User: The target is the DUF3783 domain-containing protein from Coprococcus.

Target sequence: MKRLMTVNLALEQKSAVQDICSDIGAECVDIQRKHYGMKVGSLCDTADISGCGDETGQTEDLSMDMLIFDGVSSKELDIFLERYKKTGLPAVRLKSVVTRSNREWTVQQLYSELAKEYLFYRMRGM

Starting nanobody, numbered sequentially: QVQLQESGGGLVQPGGSLRLSCAASGFTSGVSLDSWVRQAPGEGREWVSAIMRSGSGAYYADSVKGRFTIARDNVKNTLYLLMDSLKSDDTAVYYCARLIENSRTRKLYLIWGQGTQVTVSS

Reply: Every structure and binding outcome here is predicted from a modeled interface, not measured.

User: The first round is A58→D + R106→A. The binder's A58 makes a backbone hydrogen bond to target K116, while R106 salt-bridges target D65 and contacts R93 and R122. What happens?

Reply: Computed binding goes down, and no reliable pose emerges. Losing the salt bridge may hurt, but the two substitutions cannot be separated.

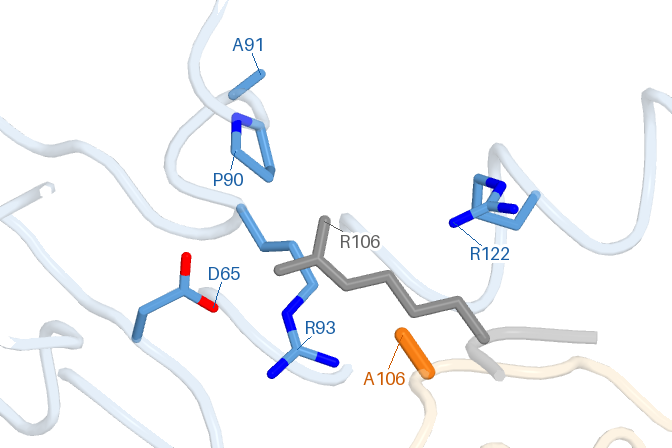
R106→A near target D65, P90, A91, R93 and R122, with the old side chain gray, the new orange and target residues blue. Here and below, any dashes link polar atoms that lie close in one sampled model; the text counts only contacts that most of the models share.

User: What about L99→F? This CDR3 leucine rests against target L119, M123 and M126.

Reply: Computed binding holds about level, so the baseline stays. Phenylalanine keeps those partners and adds target R122, suggesting room for a ring but no need for one.

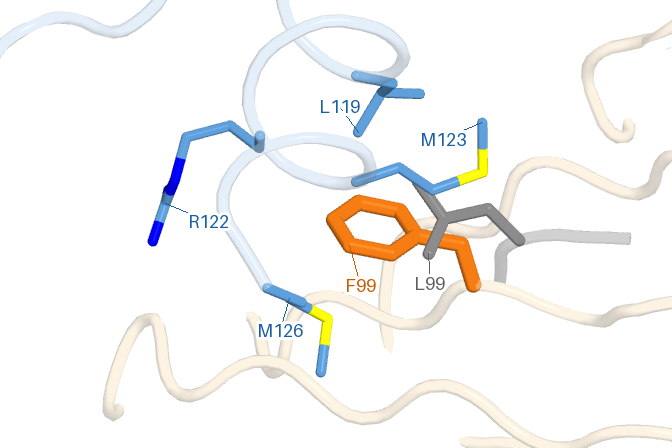
L99→F beside target L119, R122, M123 and M126.

User: And L33→V + L108→D? L33 in CDR1 touches target L119, F120 and M123; L108 in CDR3 touches target R122 and M126.

Reply: Computed binding falls, with no dependable pose. Shortening one leucine and replacing the other with a charge may both weaken nonpolar packing.

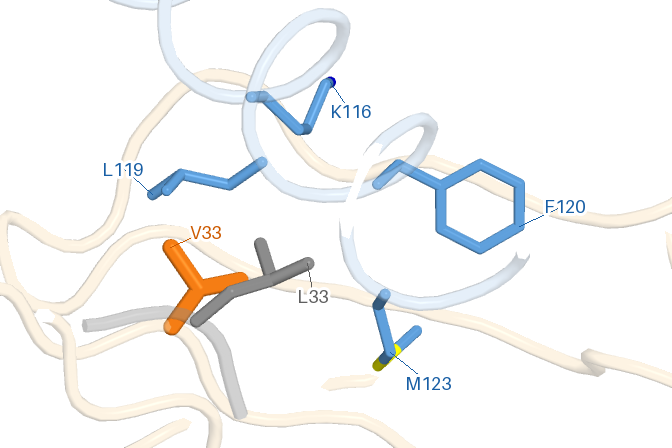
L33→V overlaid on the baseline pose, with target K116, L119, F120 and M123.

User: How does S32→W + L99→V fare? S32 grazes target L119, which L99 contacts along with M123 and M126.

Reply: The pair lowers computed binding and leaves the pose uncertain. Tryptophan might crowd the target helix, or valine might be too short to reach it.

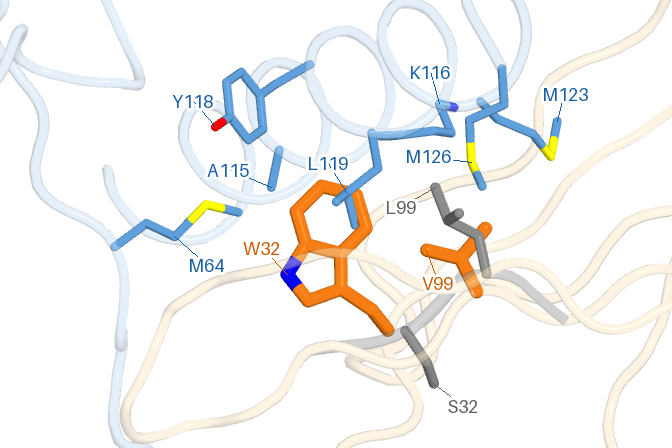
S32→W + L99→V overlaid on the baseline pose, near target M64, L119 and M123.

User: Next is L33→G + Y59→M. Both old residues touch target F120, and L33 also meets L119 and M123.

Reply: Down goes computed binding, without a trustworthy pose. Glycine removes a hydrophobic side chain and loosens the backbone, a plausible cost, though losing the tyrosine could contribute.

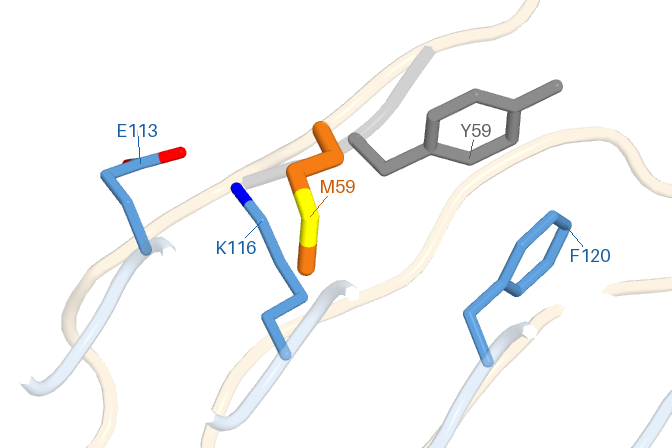
Y59→M overlaid on the baseline pose, with target E113, K116 and F120.

User: What of M52→L + L99→F? M52 in CDR2 lies against target A115, K116 and L119, sharing L119 with L99.

Reply: Computed binding is essentially unchanged, and neither substitution is kept. L52 trades target L119 for S112, F99 adds R122, and the binder's W47 loses F120. These shifts may offset each other.

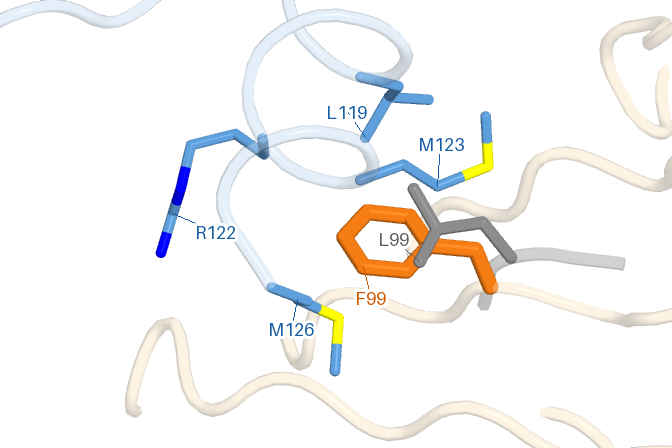
L99→F among target L119, R122, M123 and M126.

User: And S56→G + Y59→S in CDR2? S56 only brushes target S112, while Y59 leans on target F120.

Reply: Computed binding stays about the same, leaving the baseline in place. Neither side chain seems essential here, although the pose is too uncertain to explain why.

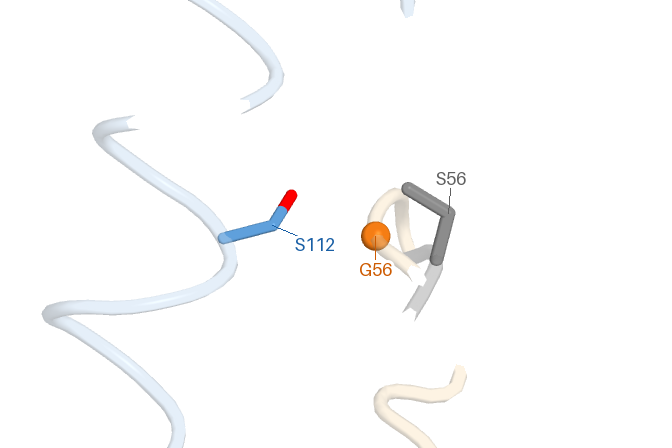
S56→G next to target S112.

User: What does G57→V do? This CDR2 glycine hardly reaches target K116.

Reply: Computed binding goes up, and V57 joins the baseline. It makes a backbone hydrogen bond to K116, which also gains a hydrogen bond from binder S56 and packing from A58. Valine may steady the loop, outweighing the loss of M52's contact with target A115 and R106's backbone bond to R122.

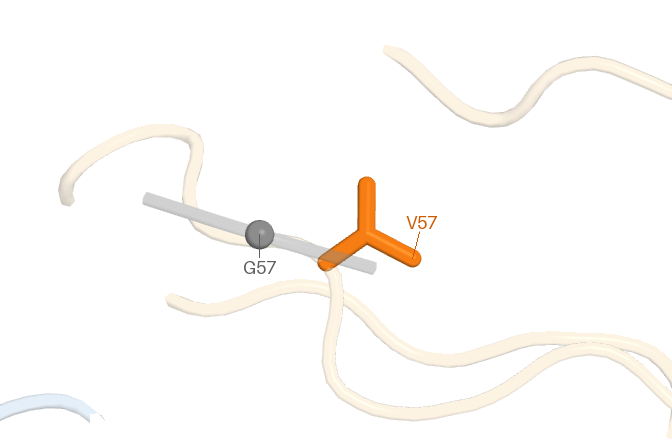
G57→V, with the old binder overlaid on the new pose.

User: From there, V31→I + L99→F? V31 touches target M64 and L119; L99 touches L119, M123 and M126.

Reply: This round sends computed binding down. I31 keeps its partners, but F99 swaps target L119 for R122, and binder W47, S56 and L110 lose F120, S112 and M123, respectively. The combined bulk may shift the binder.

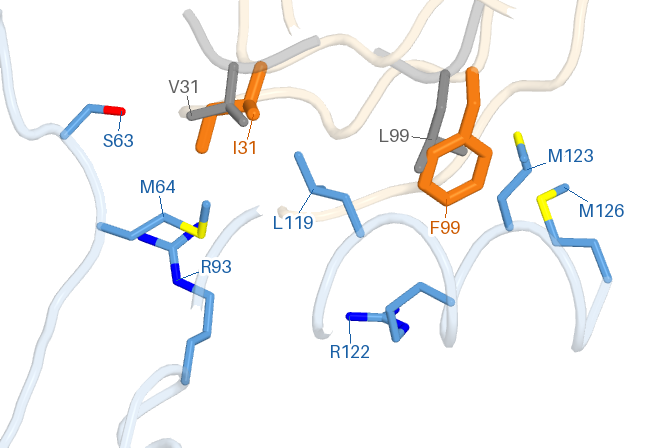
V31→I + L99→F near target M64, L119, R122, M123 and M126.

User: How about S35→V + S56→F? S35 contacts target M123, and S56 hydrogen-bonds to target S112 and K116.

Reply: Computed binding drops. V35 still meets M123, while F56 rests on S112 without either hydrogen bond. The missing hydroxyl may matter, though binder L99 also loses target L119, and L110 loses M123.

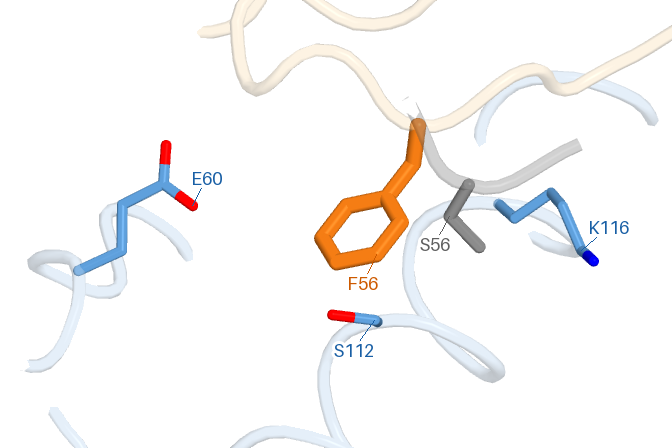
S56→F with target E60, S112 and K116.

User: Then Y59→H + L108→Y? Y59 sits against target F120, and L108 against target R122 and M126.

Reply: Computed binding rises, so both carry forward. H59 retains F120, Y108 contacts L119 and R122, and binder M52 exchanges target L119 for A115. Either ring might fit better than its predecessor; neither earns the credit alone.

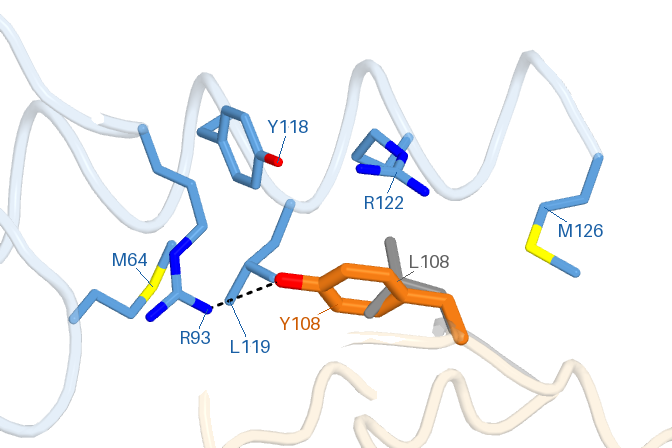
L108→Y near target Y118, L119, R122 and M126.

User: What about H59→Y + L99→F? H59 contacts target F120; L99 contacts target L119, M123 and M126.

Reply: Computed binding goes down. Y59 keeps F120, F99 adds R122, and binder E101 gains a salt bridge to R122 and a hydrogen bond to target Y118. These contacts do not explain the decline.

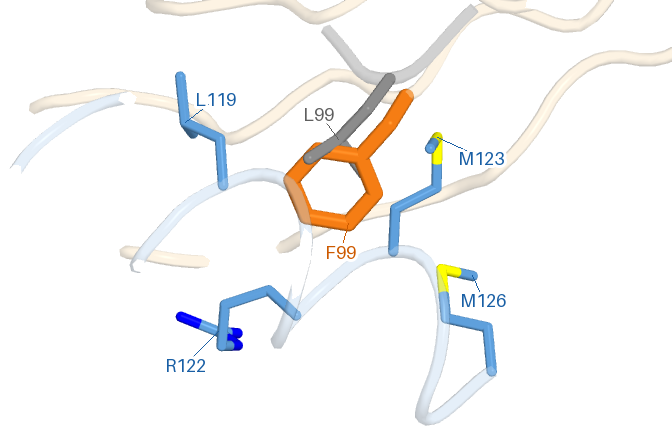
L99→F facing target L119, R122, M123 and M126.

User: And L99→F + Y108→G? L99 has those same partners, while Y108 lies on target L119 and R122.

Reply: Together they raise computed binding and become the baseline. F99 covers target L119, R122, M123 and M126, while G108 only skims the surface. Binder E101 gains the same bonds as in the previous round, so those alone cannot explain it. Removing the tyrosine may make room for phenylalanine on the patch they share.

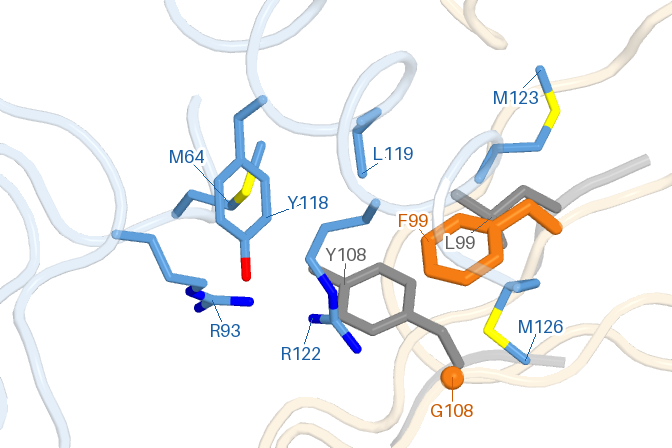
L99→F + Y108→G near target Y118, L119, R122, M123 and M126.

User: How does V57→I + R106→G fare? V57 has its backbone bond to target K116. R106 salt-bridges target D65, hydrogen-bonds to A91 and R122, and lies against R93.

Reply: Computed binding declines. I57 preserves the backbone bond, but G106 merely grazes R122. Losing arginine's polar network is the likelier cause, even though it removes a like charge beside R93.

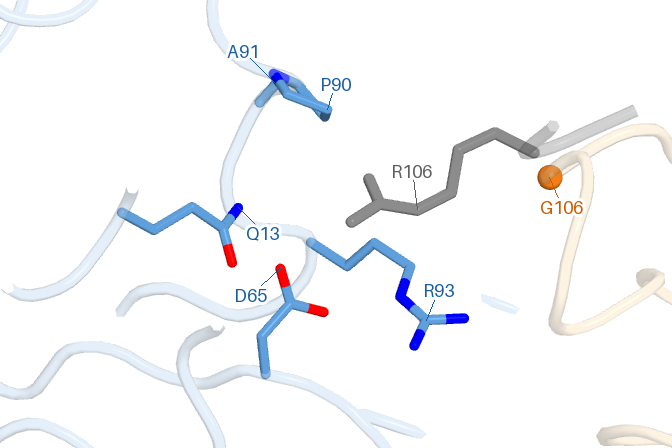
R106→G with target Q13, D65, P90, A91 and R93.

User: What about L110→F? This CDR3 leucine touches target M123 and M126.

Reply: Computed binding goes down sharply. F110 keeps both methionines, but binder S56, A58 and F99 lose target S112, K116 and L119, respectively. The larger ring probably pushes the binder out of position.

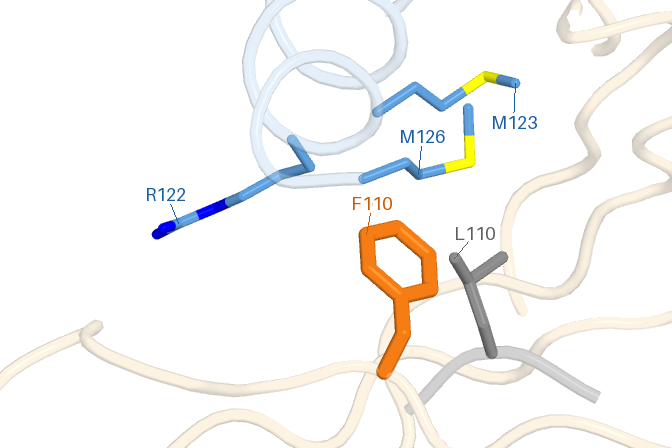
L110→F beside target R122, M123 and M126.

User: Which design is best overall, and what does this target want?

Reply: The best carries G57→V + Y59→H + L99→F + L108→G, with a confidently modeled interface and computed binding far above the start: QVQLQESGGGLVQPGGSLRLSCAASGFTSGVSLDSWVRQAPGEGREWVSAIMRSGSVAHYADSVKGRFTIARDNVKNTLYLLMDSLKSDDTAVYYCARFIENSRTRKGYLIWGQGTQVTVSS

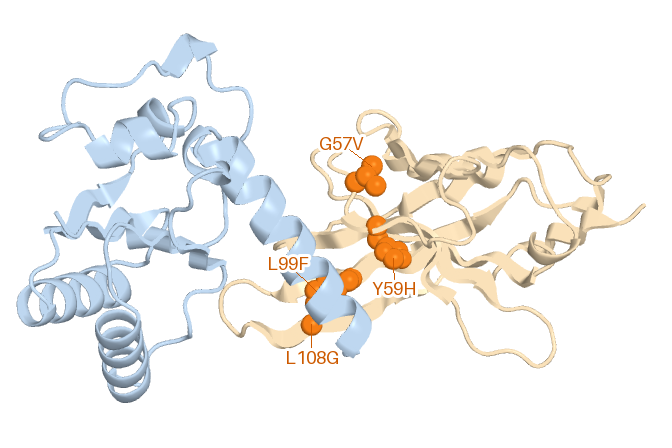
The final complex, target pale blue and binder pale orange, with side chains that differ from the start as orange spheres.

The predictions favor hydrophobic cover over target L119, F120, M123 and M126, supplied by binder V31, L33, W47, F99 and L110, with H59 also against F120. Polar anchors surround this patch: binder S56 bonds to target S112, V57 makes a backbone bond to K116, E101 pairs with R93 and R122, and R106 pairs with D65.

On the binder, valine at 57 is favored over glycine on its own, whereas H59, F99 and G108 are supported only in combinations. The predictions argue for keeping leucine at 33 and arginine at 106, for caution with extra bulk at 31, 32, 35 or 56, and most clearly for avoiding phenylalanine in place of leucine at 110.